Fitting a nanobody to ribosomal protein bS20

Small ribosomal subunit protein bS20 from Myxococcia is largely helical and rich in lysine and arginine. The chemical problem for a nanobody is to cover part of such a surface without cutting charged groups off from water and leaving them with no partner.

Target sequence: MANHKSALKRNRQNIKRREANRVLRSGMRTQLKKAREEIQKGGADWKEGEVKAAVRSLAAMAQKGILKRTTASRRISRLMKAANAS

Starting nanobody: QVQLQESGGGLVQPGGSLRLSCAASGSISNIYAVGWYRQAPGKQREPVAISLMETIEVYAEPVKGRFTISRDNAQNKVYLQMNSLKPEDTAVYYCWLLGKITMRDSWGQGTQVTVSS

This is the structural model for those sequences.
């Protein structure tokens, strides 16, 4: 059913979506690095600071469907455990 | 300062199930997080199951697939369904809440769960 023009539009939208998702994943990786560094300093609180920002980022990515909910849940769980122990 | 009261703890055989309930004295809608921690003898209190921003549930690895957190915002209650219980699940279980506006923790007094033959 799709004609040539519809196929081109769908391809353009797919490319834009992949680019936006790449930017979001890069930002998430940066936020995760900052959170891990904060935990290594000790006294981190997952409810504040860089660990909170990482938790919010992972949850937001899961809500947008960019990250599987199970993956986000697992990563957040590990962050909370590490911060709680520090 | 929301007050929390747990119930539903007790003695159960390995492989059994328990359902913990937590009644909150105030609204649990639009909060940052609510859920369950546990503390086994001689160990640190640790998160077990947390409902974050009403969007995602987070589970500790040892309980994943066996425990399920749920909530009833209308009745201001939080539940923990614990299936396939193991002796290592023996602990005091605490209801916990973090308010979005106050950013202060609220803790229940805890309910004992003992898994033993």
């Amino acid at each position: 059913m799709a004609n040539h023009k519809s196929a081109l539009k769908r391809n353009r939208q797919n490319i834009k979506r992949r680019e936006a998702n790449r930017v979001l994943r890069s930002g998430m990786r940066t936020q995760l690095k900052k959170a891990r560094e904060e935990i290594q300093k000790g006294g981190a609180d997952w409810k504040e600071g860089e660990v909170k920002a990482a938790v919010r980022s992972l949850a937001a990515m899961a809500q947008k469907g960019i990250l599987k909910r199970t993956t986000a849940s697992r990563r957040i769980s590990r962050l909370m455990k590490a911060a709680n122990a520090s | 300062q929301v007050q929390l009261q747990e119930s539903g703890g007790g003695l159960v055989q390995p492989g059994g199930s328990l359902r913990l309930s937590c009644a909150a004295s105030g609204s649990i809608s639009n909060i940052y997080a609510v859920g369950w921690y546990r503390q086994a003898p001689g160990k640190q209190r640790e998160p077990v199951a947390i409902s974050l921003m009403e969007t995602i549930e987070v589970y500790a690895e040892p309980v994943k697939g066996r425990f399920t957190i749920s909530r009833d915002n209308a009745q201001n209650k939080v539940y923990l369904q614990m299936n396939s219980l193991k002796p290592e699940d023996t602990a005091v279980y605490y209801c916990w809440l973090l308010g979005k506006i106050t950013m202060r923790d609220s803790w229940g007094q805890g309910t004992q769960v003992t898994v033993s033959s």

All structures and outcomes here are computed by a predictive model, and none is measured in a lab. Residues are numbered sequentially along each chain, not by an antibody scheme. Each trial makes one mutation in the running best, which is at first the starting nanobody.

Problem. The starting nanobody cannot be placed reliably on the target, so the partners of its CDR3 residue D105 are unknown. What does D105→L do?

Solution. It is expected to reduce affinity, though the comparison is tentative because the variant's placement is also uncertain. Removing a negative charge may be unhelpful against so basic a target. D105 stays.

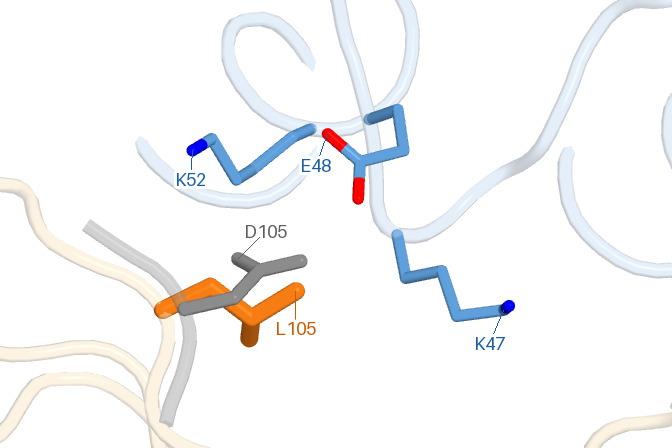
Binder mutation D105→L, with the old side chain in gray, the new one in orange, and target K47, E48 and K52 in blue. In every panel, a dashed line is a polar contact in that particular model; only those that persist from model to model count as bonds in the text.

Problem. Binder V58, in CDR2, likewise has no contacts that can be assigned. How does the smaller, polar side chain of V58→S fare?

Solution. Predicted affinity falls, and the binding geometry remains unsettled. The nonpolar surface of valine may be useful, but there are no reliable contacts to confirm this.

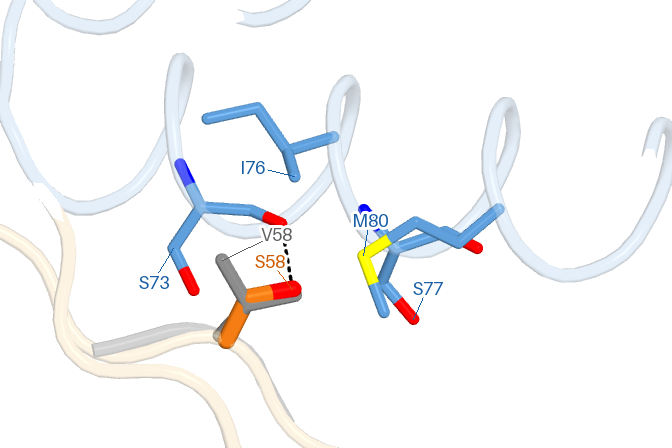
V58→S beside target S73, I76, S77 and M80.

Problem. At the same position, what follows from V58→P, which keeps the side chain nonpolar?

Solution. This too is expected to reduce affinity, again without a dependable model of the complex. Both serine and proline suit an extended strand less well than valine does, which could account for the two results. The starting nanobody remains the running best.

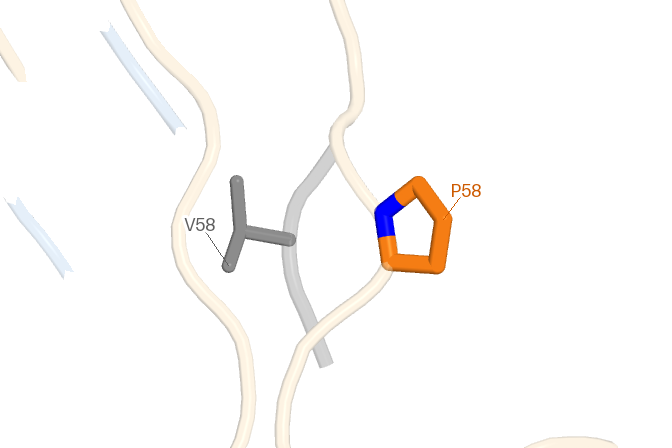
V58→P, with no target residue near enough to be drawn.

Problem. Binder Y32 lies in CDR1, with its partners also unknown. What happens when Y32→F removes its hydroxyl?

Solution. The mutation is expected to enhance affinity, and the variant becomes the running best. The complex now has a well-defined arrangement, with F32 against target K52, V55 and R56. Valine and the hydrocarbon stems of lysine and arginine plausibly offer a nonpolar bed for the ring, where a hydroxyl would be costly to bury.

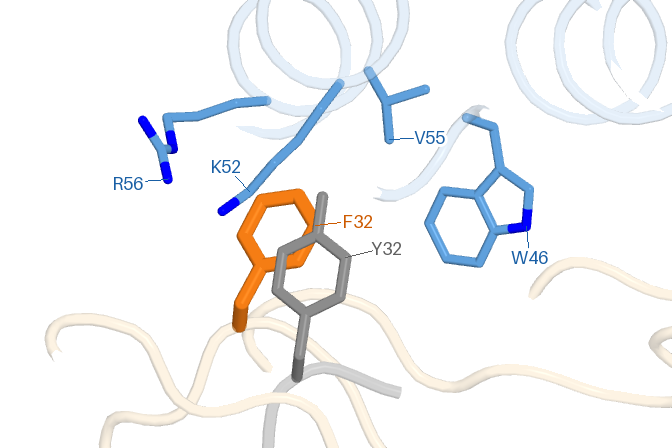
Y32→F with target W46, K52, V55 and R56.

Problem. With F32 in place, binder I56 in CDR2 nestles among target A59, A62, R69, S73 and I76. What is the effect of I56→D?

Solution. A large loss of affinity is predicted, and the nanobody no longer has a reliable placement. Although target R69 could in principle pair with aspartate, the surroundings are mostly nonpolar. Burying a carboxylate there probably costs more than any pairing returns.

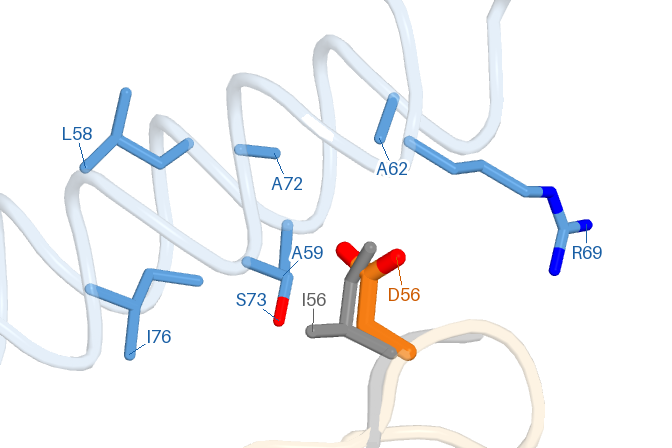
I56→D among target A59, A62, R69, S73 and I76.

Problem. Binder L52, also in CDR2, touches target W46, V55, I76 and M80. How does L52→D compare with the running best?

Solution. It is expected to reduce affinity sharply, and the structure of the complex becomes uncertain. Aspartate branches much as leucine does, but its charge seems ill suited to four hydrophobic neighbours.

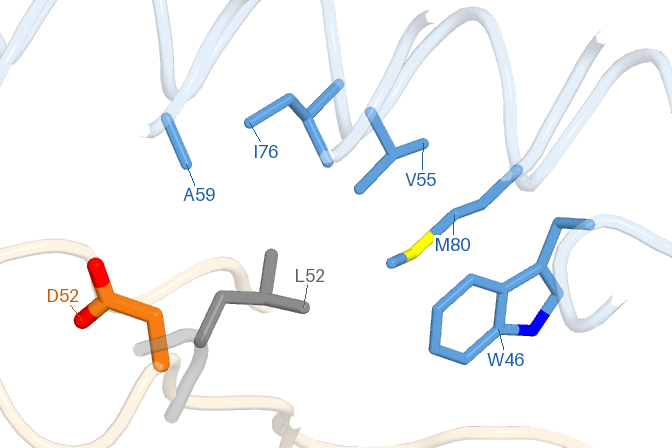
L52→D with target W46, V55, I76 and M80.

Problem. In CDR3, binder L98 rests against target K47. What comes of removing its side chain with L98→G?

Solution. Predicted affinity is about the same, and the running best stands. G98 makes no lasting contact, and binder M103 loses touch with target K52. Those contacts apparently contribute little.

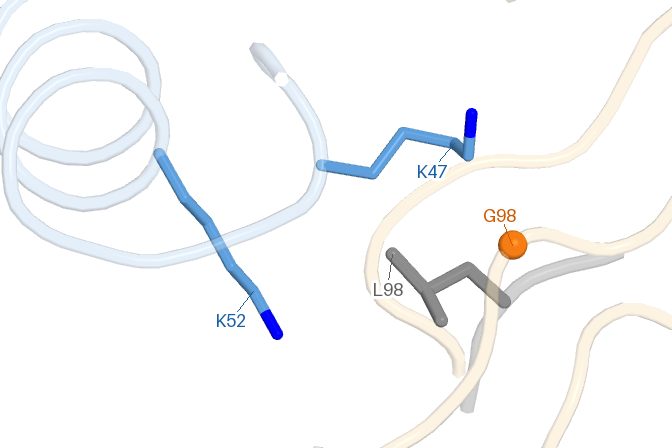
L98→G near target K47 and K52.

Problem. Binder I101, in CDR3, has no consistent contact with the target. What does the more polar side chain of I101→T do?

Solution. The mutation is expected to leave affinity essentially unchanged and is not kept. T101 finds no partner either, which may explain the tolerance. The contact between binder M103 and target K52 again disappears at no evident cost.

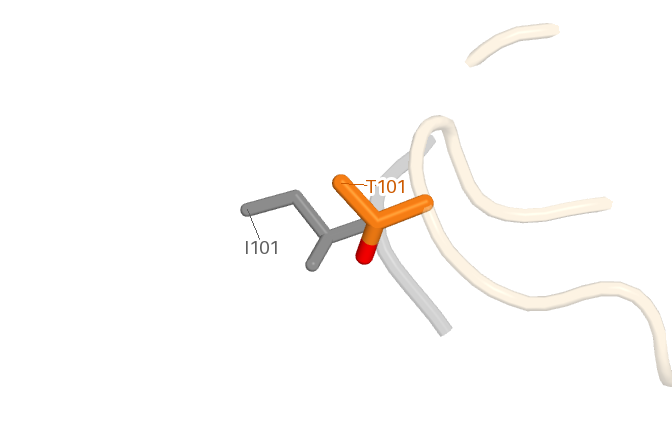
I101→T, with no target residue close enough to show.

Problem. Binder M53, in CDR2, lies along target R56 and A59. How does the design respond to M53→S?

Solution. Affinity is expected to drop steeply, and the variant cannot be positioned with confidence. Serine is probably too short and polar to cover the stretch of helix that methionine reaches.

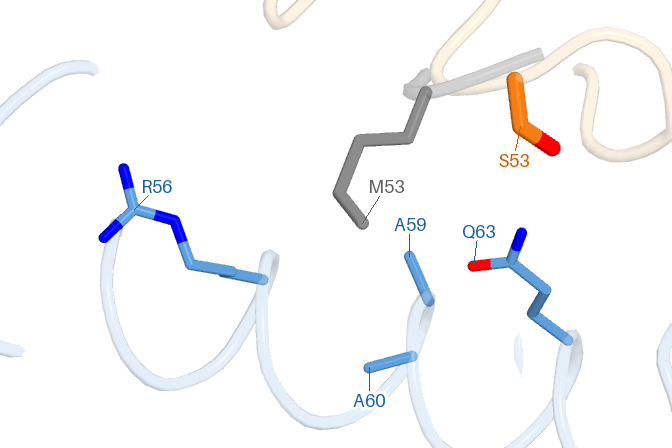
M53→S facing target R56, A59, A60 and Q63.

Problem. Binder L52 still meets target W46, V55, I76 and M80. What happens when L52→I moves the branch point closer to the backbone?

Solution. This is expected to enhance affinity greatly, and I52 joins F32 in the running best. Yet I52 keeps only target V55 as a steady partner, and binder M103 parts from target K52, so the contacts do not explain the gain. One possibility is that isoleucine, which stays hydrophobic as aspartate does not, also holds CDR2 in a more suitable shape.

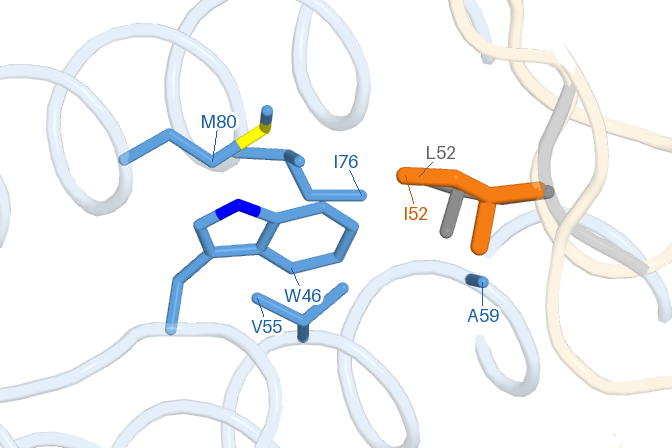
L52→I with target W46, V55, A59, I76 and M80.

Problem. Binder I56 now contacts target A59, A62, R69, A72, S73 and I76. What does the reverse exchange, I56→L, do here?

Solution. It is expected to reduce affinity substantially. L56 keeps the other partners but loses target S73 and I76, while binder M103 loses target E48. Since both aspartate and leucine fare badly, this spot seems to need the shape of isoleucine as well as its nonpolar character.

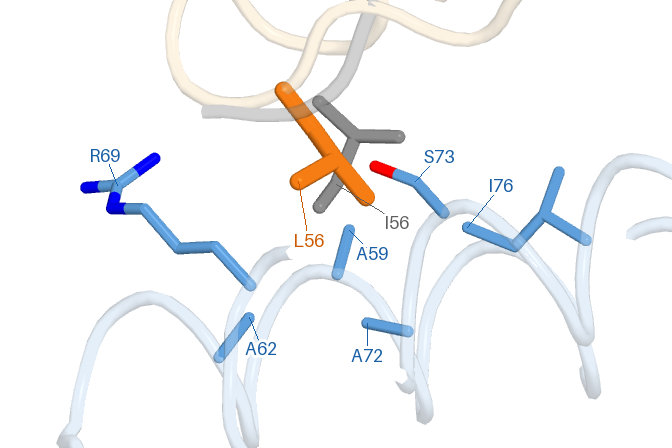
I56→L amid target A59, A62, R69, A72, S73 and I76.

Problem. Binder F32 sits against target K52, V55 and R56. How does the larger ring system of F32→W fare?

Solution. The prediction is for much weaker binding. W32 has the same partners, and binder M103 gains target K52, but other contacts open: binder I52 leaves target V55, binder M53 leaves target R56, and binder L98 leaves target K47. The indole may wedge the surfaces apart. Together with the tyrosine result, this suggests room for a plain phenyl ring and little more.

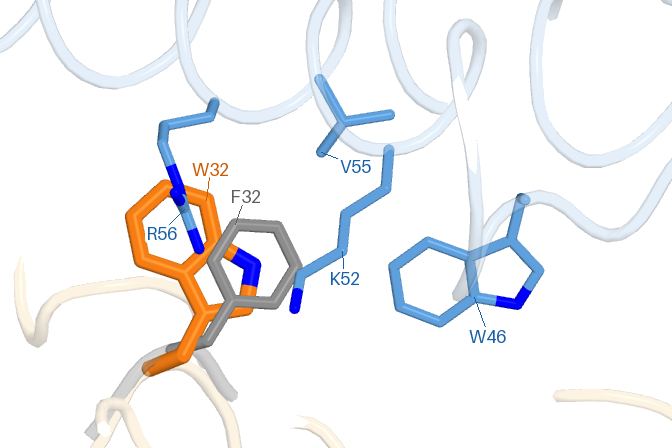
F32→W against target W46, K52, V55 and R56.

Problem. Binder L98 still leans on target K47. What follows when L98→Q puts an amide there?

Solution. The mutation is expected to enhance affinity and is carried forward with F32 and I52. Q98 forms hydrogen bonds with the backbone of target K47 and with target K52, and binder I50 gains contact with target W46. Glycine made no clear difference here, so the benefit likely comes from the new polar bonds rather than from removing leucine.

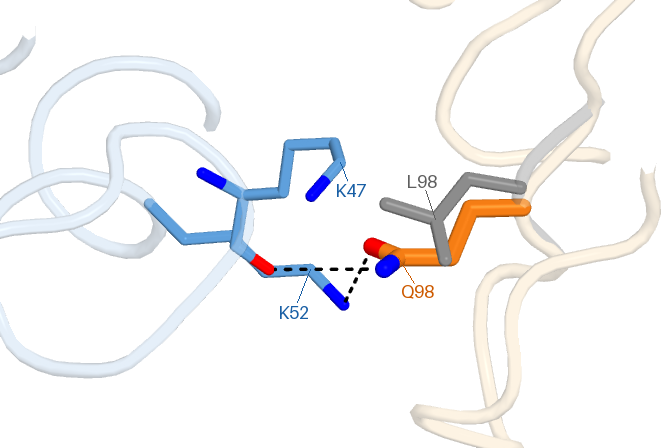
L98→Q next to target K47 and K52.

Problem. Binder M53 now covers target R56, A59 and A60, and its backbone forms a hydrogen bond with target Q63. What is the effect of M53→F?

Solution. A reduction in affinity is expected, so methionine stays. F53 preserves those interactions and also presses on target Q63, but neighbouring binder I52 loses target V55. Where serine seems too small, a rigid ring may be too awkward, shifting a loop that flexible methionine leaves in place.

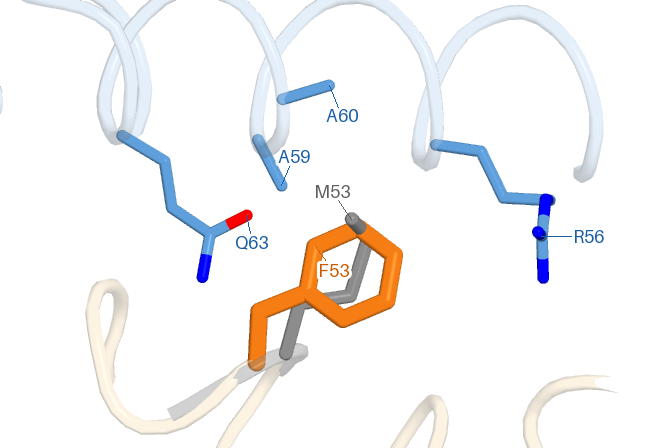
M53→F alongside target R56, A59, A60 and Q63.

Problem. Binder K100, in CDR3, has no persistent partner on the target. How does K100→R, which keeps the positive charge, compare?

Solution. No appreciable change in affinity is predicted, and lysine is retained. R100 makes a backbone hydrogen bond to target R56, but this evidently adds little.

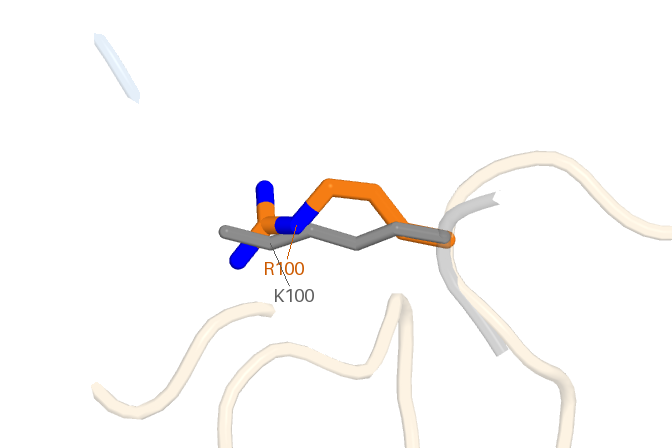
K100→R, shown without any target residue.

Problem. Binder I31 adjoins F32 in CDR1 and makes no regular contact with the target. What does shortening it by I31→V do?

Solution. Affinity is expected to hold about level, and the running best is unchanged. V31 does not engage the target either, so the missing carbon probably matters little to the interface.

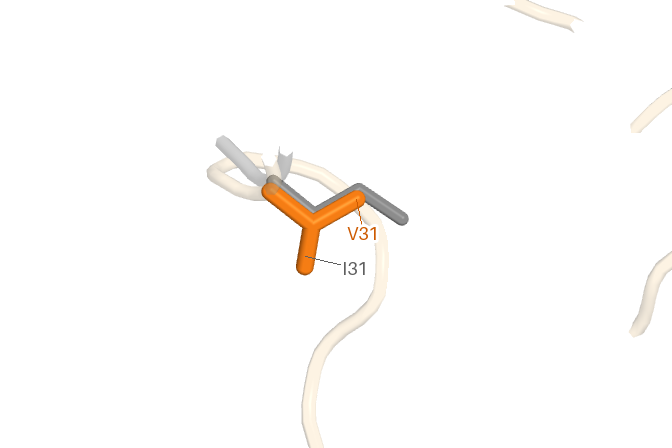
I31→V, with no target residue within drawing range.

The best design overall is Y32→F/L52→I/L98→Q. Its interface is modelled with confidence, and its predicted affinity is far higher than that of the starting nanobody.

Final nanobody: QVQLQESGGGLVQPGGSLRLSCAASGSISNIFAVGWYRQAPGKQREPVAISIMETIEVYAEPVKGRFTISRDNAQNKVYLQMNSLKPEDTAVYYCWLQGKITMRDSWGQGTQVTVSS

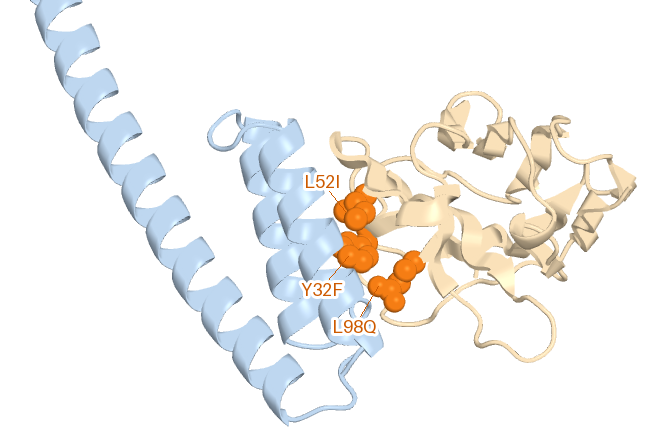
The whole final complex, with the target in pale blue, the binder in pale orange and the side chains of Y32→F/L52→I/L98→Q as orange spheres.

For this basic target, the predictions favor a closely fitted nonpolar core. Binder position 32 prefers phenylalanine, which lies against target W46, K52, V55 and R56. In CDR2 the preferred side chains are isoleucine at 52 against target V55, flexible methionine at 53 across target R56, A59 and A60, and isoleucine at 56 among target A59, A62, R69, A72, S73 and I76. Binder V58 extends this surface to target I76, S77 and M80. Binder I50 and W96 also touch target W46, and framework P47 touches target M80, though no trial tests these positions.

Polar side chains are favored where they have definite partners. Binder Q98 bonds to target K52 and the backbone of target K47. Binder D105 forms a salt bridge with that same K47 in the final model, which may explain the earlier cost of replacing it. Hydrogen bonds from binder Y37 to target W46 and from binder T55 to target Q63 are also modelled, but their worth is untested.

The predictions argue against aspartate at binder positions 52 and 56, serine at 53 and 58, proline at 58, and leucine at 105. They also disfavor extra bulk at 32 and 53, while the substitutions tried at 31, 100 and 101 make little difference. Within the core, shape counts alongside hydrophobicity, and even leucine is predicted to be a poor substitute for isoleucine.